Researcher: The target is a PKD domain-containing protein from Methanospirillum, possibly just one domain of it. The site includes an exposed strand edge, so a binder has to satisfy backbone hydrogen bonds while fitting a mix of aromatic, polar and charged side chains.

The target sequence: MQPPHVTGYSTTPFEISPGVNDTAPLVPQKPVTINATANDWGNIVPTGNSSYQSYTNQTFITQSKPGADLTDVVVDSASKGNIPSWTFTDLTENHDIETIGNPAPGQVHVFFTASQRYGEKPLTVAFSSEQSFGSPTSWYWQFGDGCTNTTQNPIHTYESPGTYTVSLRASNGKTGGYSAWNNYITVTDG

The starting minibinder: MKIDLSKYDSVNVEYSRDEDSGDIDSINVSATKDDKIIDLATQTDGADGIVDIVLEDGEPKFIRR

In silico complex, binder last:
């Protein structure tokens, strides 16, 4: 510990002036936050606004979504270019990191969502592929229960309990893609 | 090529077709697991004879000449 009395030195015990005890750590005691985000065409892992211990290192994997190009990684408002990762070392301050991707021109990239993914039978789900890239003009859904559909945003009802892999193929004639999500819908008995 | 979907949360395929022949002339296959994107296969310049991609039991299957 040392001499204290005149503040943050620290060492010892003593007694004396009570100010006393006082080996303060050289490391800030408060956690820091890092806000990790991506645009619609980027991906970052881990994502979100999270807290981390001071004086640790934290690494973020920076990618584009499939079929997109990774254009930039922006760290604390500074462009770092197309890099595959970023490590913050010896964290003492809050940070921001953002990945920025762009769609490849004309390439279909399939993306779909569902109004709900869990429920009791019969479960009616509104699927949407509206966010898919590449201006697709044809669609082919497989809902995992043997049923299919060829519209962009189908409504489907699952009649039996089970877990269902859902897939979508979409095309604009020159390019296409598809996505399959394992166990995307779970239907239970009432 | 057969992809074991049970290893991943999702699988994505992107492809382009040659305008004259209709054959697939490029293909990219990726998967996700725990929010990471994993490149499984990328091929450009003719896609090695692949003429179509279909889903079979929820898994992509490459159809060759």
């Amino acid at each position: 510990m040392q001499p204290p009395h005149v503040t943050g030195y620290s060492t010892t015990p003593f007694e004396i002036s009570p100010g006393v005890n006082d080996t303060a750590p050289l490391v800030p005691q408060k956690p820091v936050t890092i806000n990790a985000t991506a645009n619609d065409w980027g991906n970052i892992v881990p994502t979100g606004n999270s807290s981390y211990q001071s004086y640790t290192n934290q690494t973020f994997i920076t990618q584009s979504k499939p079929g997109a190009d990774l254009t930039d990684v922006v760290v604390d408002s500074a462009s770092k270019g197309n890099i595959p990762s970023w490590t913050f070392t010896d964290l003492t301050e809050n940070h921001d990191i953002e990945t920025i991707g762009n769609p490849a021109p004309g390439q279909v990239h399939v993306f779909f969502t569902a109004s709900q993914r869990y429920g009791e039978k019969p479960l009616t789900v509104a699927f949407s592929s509206e966010q898919s890239f590449g201006s697709p003009t044809s669609w082919y859904w497989q809902f995992g229960d043997g049923c299919t559909n060829t519209t962009q945003n189908p409504i489907h009802t699952y009649e039996s309990p089970g877990t269902y892999t859902v897939s979508l193929r979409a095309s604009n004639g020159k390019t296409g893609g598809y996505s399959a999500w394992n166990n995307y819908i779970t239907v239970t008995d009432g | 090529m057969k992809i074991d979907l049970s290893k991943y949360d999702s699988v994505n395929v992107e492809y382009s077709r040659d305008e004259d022949s209709g054959d697939i002339d490029s293909i990219n296959v990726s998967a996700t697991k725990d929010d990471k994107i994993i490149d499984l296969a990328t091929q450009t310049d003719g896609a090695d004879g692949i003429v179509d991609i279909v889903l079979e039991d929820g898994e992509p299957k490459f159809i060759r000449r």

Modeller: Every structure and outcome here is a model's prediction, with no binding measurements behind it. Binder residues 9 to 17 run along that edge, pairing with target residues Lys174 to Asn182. This design is the parent sequence until a mutant outperforms it.

Researcher: Take R17K/L55G. Binder Arg17 pairs with the backbone of target Lys174 and lies near the like-charged target Arg169. Leu55 rests on target Tyr178.

Modeller: The prediction is essentially unchanged, so the parent stays. Lys17 keeps the backbone bond without that close approach of charges, while Gly55 loses the packing. The effects may cancel, or both may be small.

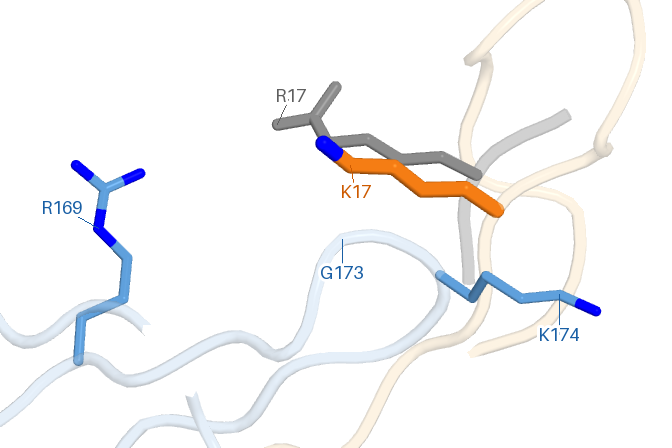
R17K beside target Arg169, Gly173 and Lys174, with the old side chain gray, the new one orange and target residues blue. Here and below, any dashes link polar atoms that lie close in one sampled model; only those that persist from model to model count as bonds in the text.

Researcher: What about D52Y? Asp52 forms a salt bridge with target Arg169.

Modeller: It is predicted to destabilize the complex. Tyr52 finds no lasting partner, and binder Asn12 and Tyr15 lose some packing. Removing a negative charge near the arginine is the likely cost.

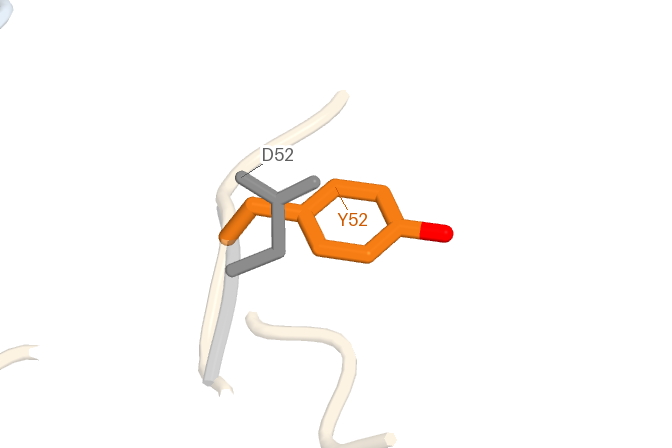
D52Y, with the old binder overlaid on the new pose.

Researcher: In D9H/G58N/P60A, Asp9 pairs with the backbone of target Asn182, while Gly58 and Pro60 have no steady contacts.

Modeller: No clear predicted change, and none is kept. His9 retains the backbone bond and lies against target Trp181. Asn58 and Ala60 only graze target Thr165 and Tyr178, respectively.

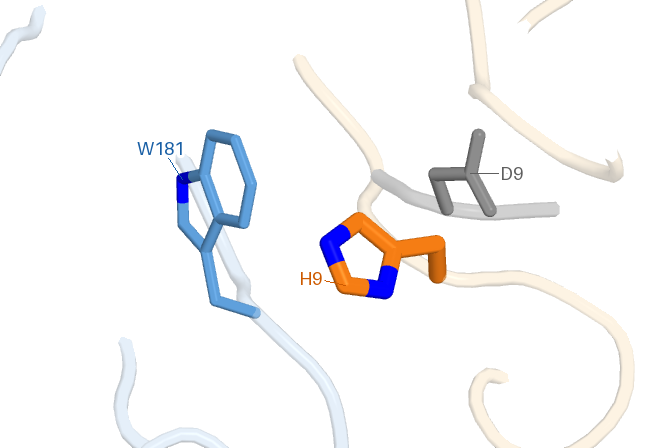
D9H beside target Trp181.

Researcher: And V11A/E19H/I37V? Val11 pairs with target Ala180, and Glu19 grazes target Lys174. Ile37 packs against target Asn43 and Pro66, and its backbone bonds to target Gln63.

Modeller: A large predicted loss. The model cannot place this mutant reliably, so there are no contacts to interpret. Trimming two hydrophobic side chains might weaken the fold or the interface, but no substitution can be singled out.

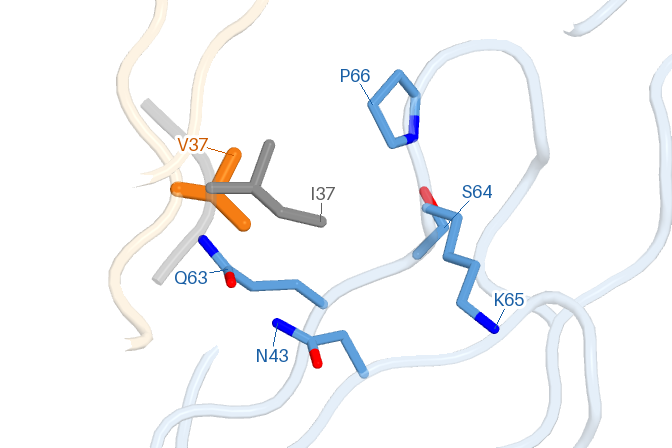
I37V overlaid on the parent's pose, near target Asn43, Gln63 and Pro66.

Researcher: What does D9N do to the pairing of Asp9 with target Asn182?

Modeller: The predicted outcome is level, and Asp9 stays. Asparagine makes the same backbone bond, as histidine does, which suggests that the side chain matters little here.

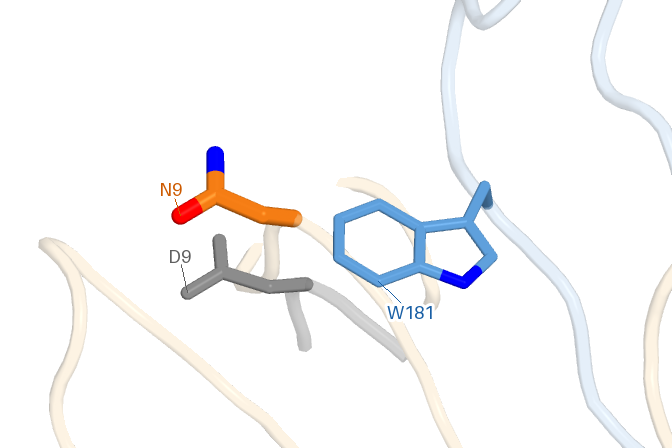
D9N beside target Trp181.

Researcher: Consider I37D/L55I/P60I. Ile37 touches target Asn43, Gln63 and Pro66, Leu55 touches target Tyr178, and Pro60 has no steady partner.

Modeller: This mutant is far less likely to bind, by the model, and has no dependable pose. A charge replacing hydrophobic Ile37 is a plausible cause, though the three substitutions cannot be separated.

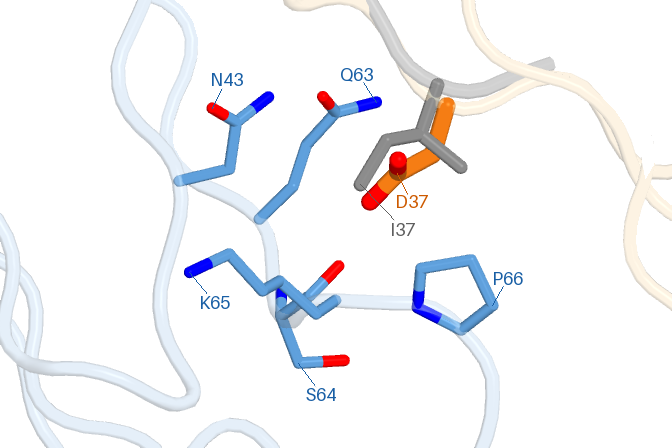
I37D overlaid on the parent's pose, near target Asn43, Gln63 and Pro66.

Researcher: How about E14F/A41N/D52E? Glu14 packs against target Pro66 and His109, and hydrogen-bonds to that histidine and the backbone of target Gly67. Ala41 makes no steady contact, and Asp52 bridges to target Arg169.

Modeller: It is predicted to stabilize the complex and becomes the parent sequence. The pose shifts, and Phe14 lies against target Pro66, Gly67, Gln107 and His109. Neither Asn41 nor Glu52 holds a contact, though the charge at 52 remains. A flat ring may suit that patch better than a carboxylate, but the gain belongs to the set.

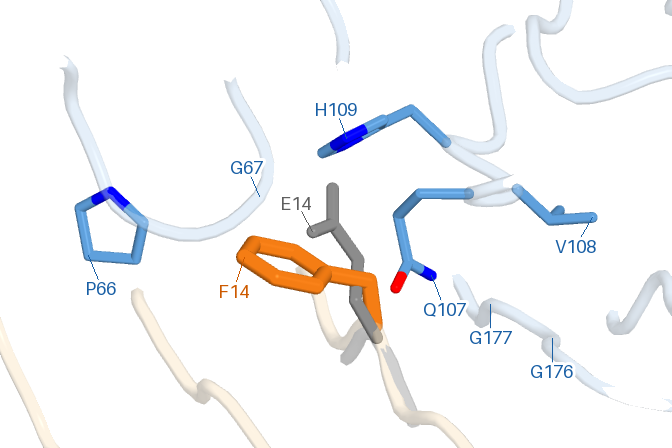
E14F among target Pro66, Gly67, Gln107 and His109.

Researcher: In F14Y/L55Y/G58K, Phe14 starts on that patch, while Leu55 and Gly58 have no steady contacts in this parent.

Modeller: The model sees little difference, so the parent stands. Tyr14 keeps target Gln107 and His109 but loses Pro66 and Gly67. Tyr55 meets target Thr165, perhaps compensating, and Lys58 only brushes target Gln142 and Gly146.

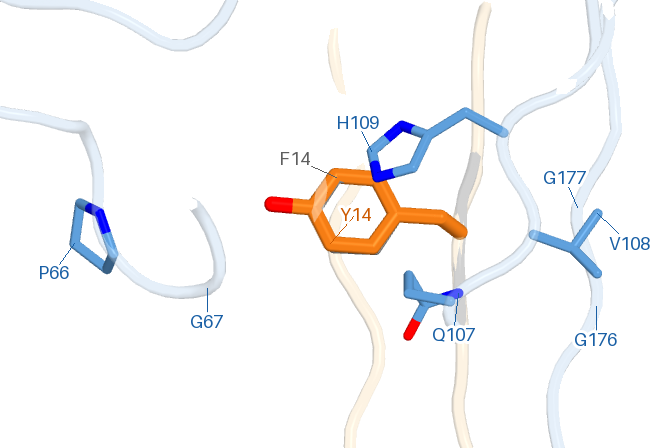
F14Y among target Pro66, Gly67, Gln107 and His109.

Researcher: What about F14S alone, replacing the ring on that same patch?

Modeller: A predicted loss. The pose moves, and Ser14 touches target Ser179 instead. Serine is probably too small to cover the surface that phenylalanine does.

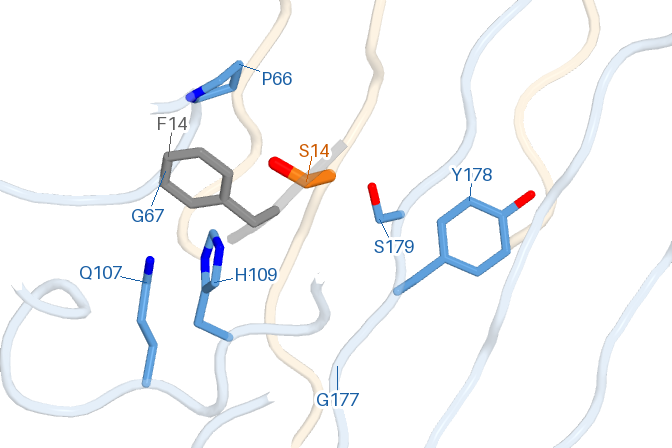
F14S with target Pro66, Gln107, His109 and Ser179.

Researcher: Take L5A/S16G/E19R. Leu5 rests on target Ala180, Ser16 skims target Gln107, Lys174 and Thr175, and Glu19 now forms a salt bridge with that lysine.

Modeller: It is predicted to destabilize the complex severely, leaving no trustworthy pose. Lost hydrophobic bulk, a flexible glycine in the pairing strand and a reversed charge could each contribute.

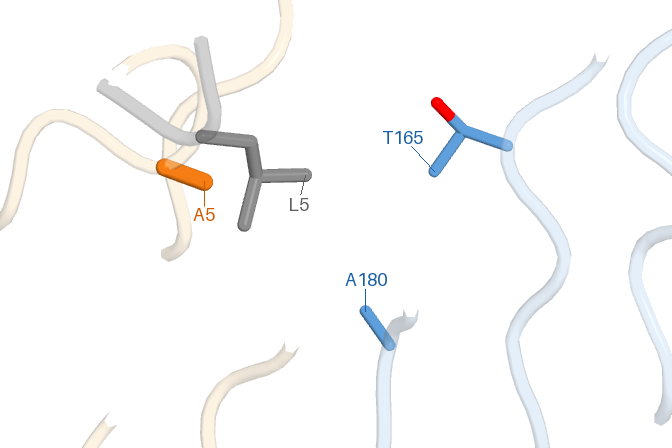
L5A overlaid on the parent's pose, near target Thr165 and Ala180.

Researcher: And P60I alone? Pro60 sits in a binder strand, with no steady target contact.

Modeller: A predicted gain, and it is carried forward. Ile60 only grazes target Ala180, but binder Glu52 now bridges to target Arg169, and the backbones of binder Tyr8 and Leu55 bond to target Asn182 and Gln142, respectively. Isoleucine suits a strand better than proline, so the benefit may be indirect. Alanine here brought no gain in its triple mutant, so removing proline may not suffice. The result also points suspicion in I37D/L55I/P60I toward the other two substitutions.

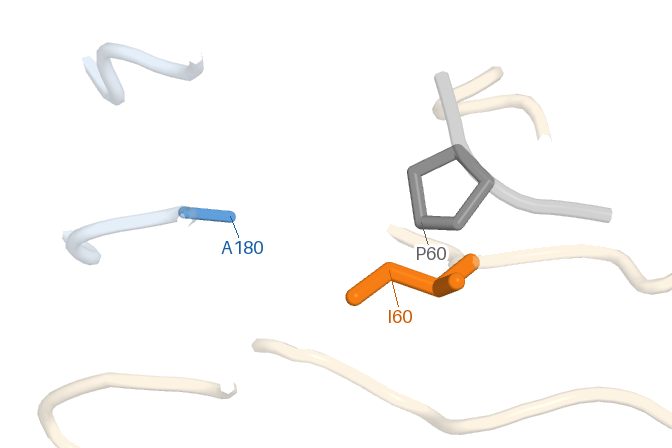
P60I near target Ala180, with the old binder overlaid on the new pose.

Researcher: What about T42D/T44I? Both threonines are in a binder loop, without steady target contacts.

Modeller: This mutant is more likely to bind, by the model, and becomes the parent. Neither new residue engages the target, although binder Leu55 now packs against target Thr165. The contacts do not really explain the gain.

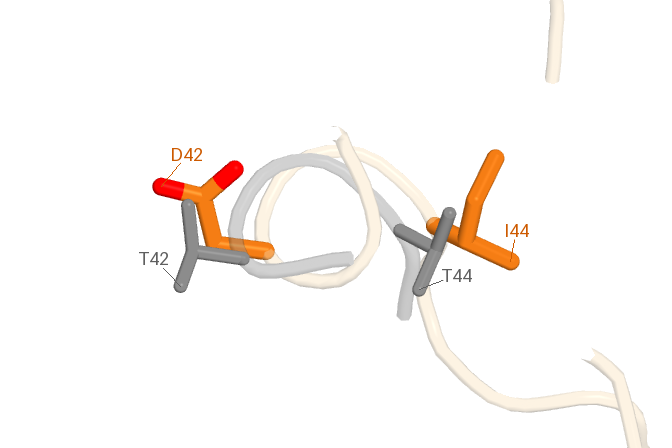
T42D/T44I, with no target residue near enough to draw.

Researcher: In Y8F/F14S/D48S, the Tyr8 backbone bonds to target Asn182, Phe14 covers the patch around target Pro66, and Asp48 has no steady partner.

Modeller: The set gives a predicted loss. Phe8 keeps the backbone bond, and Ser48 stays free. Ser14 touches target Gln107 and hydrogen-bonds to target His109, which apparently does not make up for the ring.

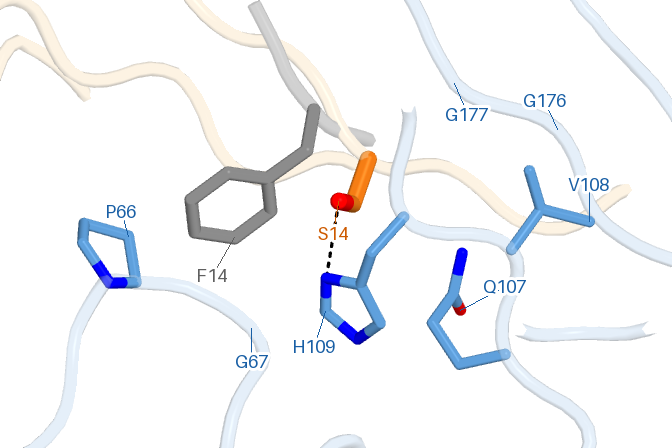
F14S near target Pro66, Gln107 and His109.

Researcher: And F14S by itself, removing those ring contacts from this parent?

Modeller: Again it is predicted to destabilize the complex. Ser14 only skims the patch, and new contacts from binder Ser30, Ile37 and Leu55 do not rescue it. Losses in two backgrounds support a need for broad packing here.

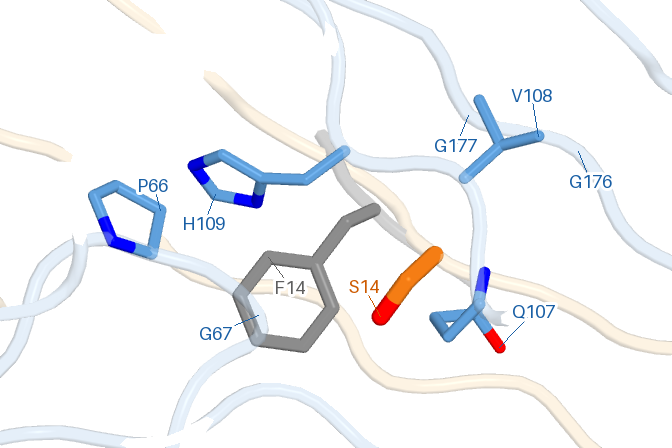
F14S among target Gly67, Gln107, Val108, Gly176 and Gly177.

Researcher: Consider L5F/R17I/L40V. Leu5 packs against target Thr165, Ala180 and Asn182, Arg17 pairs with target Lys174, and Leu40 has no steady contact.

Modeller: It is less likely to bind, by the model. Phe5 adds target Trp181, Ile17 keeps its backbone bond and packs along target Gly173 to Thr175, and Val40 remains free. However, binder Phe14 loses target Pro66, so the added packing may come at the expense of fit elsewhere.

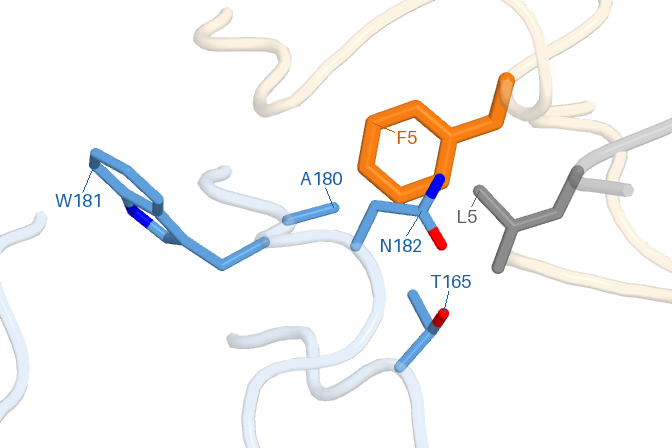
L5F among target Thr165, Ala180, Trp181 and Asn182.

Researcher: What about E52D? Glu52 packs against target Arg169 and forms a salt bridge with it.

Modeller: The prediction hardly moves, and Glu52 stays. Asp52 keeps the bridge, so charge seems to count for more than length.

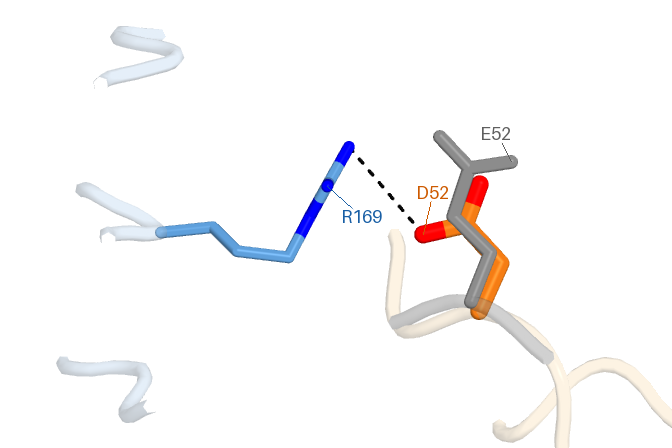
E52D beside target Arg169.

Researcher: And Y8F/F14Y/I60L? Tyr8 bonds to target Asn182, Phe14 covers its patch, and Ile60 now rests on target Tyr178.

Modeller: A predicted loss. Leu60 keeps its contact, but Phe8 loses the backbone bond, and Tyr14 again gives up target Pro66 and Gly67. Binder Leu5 and Leu55 also shed contacts. Tyr14 was tolerated in another combination, so it cannot take the blame alone.

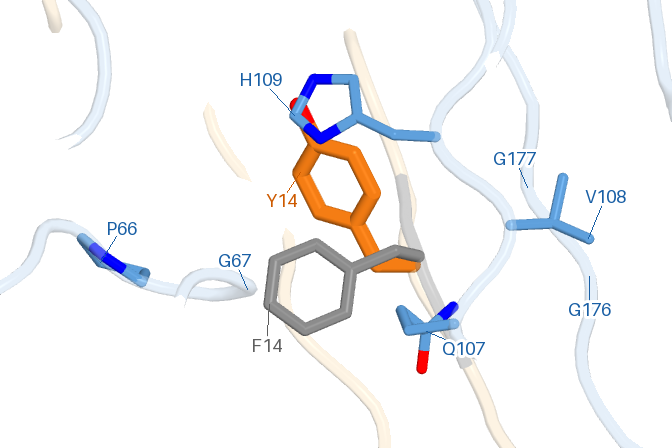
F14Y among target Pro66, Gly67, Gln107 and His109.

Researcher: Which design comes out best overall?

Modeller: The one carrying E14F/A41N/T42D/T44I/D52E/P60I. It shows a large predicted gain over the start, with a confidently modelled interface.

Its sequence: MKIDLSKYDSVNVFYSRDEDSGDIDSINVSATKDDKIIDLNDQIDGADGIVEIVLEDGEIKFIRR

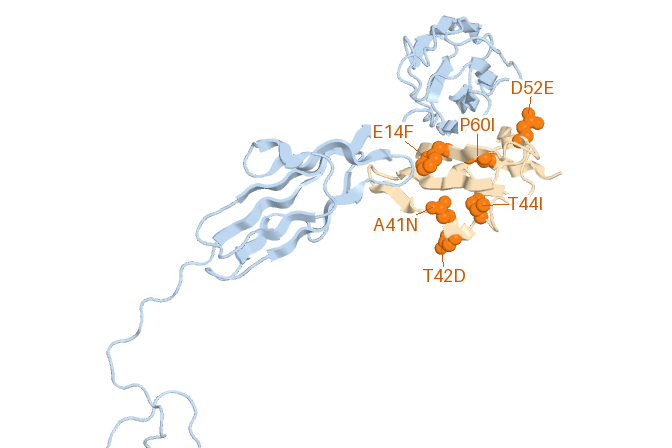
The final complex, with the target pale blue, the binder pale orange and side chains that differ from the start as orange spheres.

Researcher: What does this target want from a binder?

Modeller: The predictions favor a strand whose backbone, at binder positions 9, 11, 13, 15 and 17, pairs with target Asn182, Ala180, Tyr178, Gly176 and Lys174. Position 9 tolerates several side chains. They favor phenylalanine at 14, against target Pro66, Gly67, Gln107 and His109, and either acidic residue at 52, facing target Arg169. Binder Val13, Ile53 and Ile60 supply hydrophobic packing around target Tyr178, while Leu5 and Leu55 meet target Thr165.

They disfavor serine at 14, tyrosine at 52 and proline in place of Ile60. Shrinking Leu5 or Val11, replacing Ile37 or Glu19, and putting glycine at 16 also look risky, though those substitutions appear only in combinations.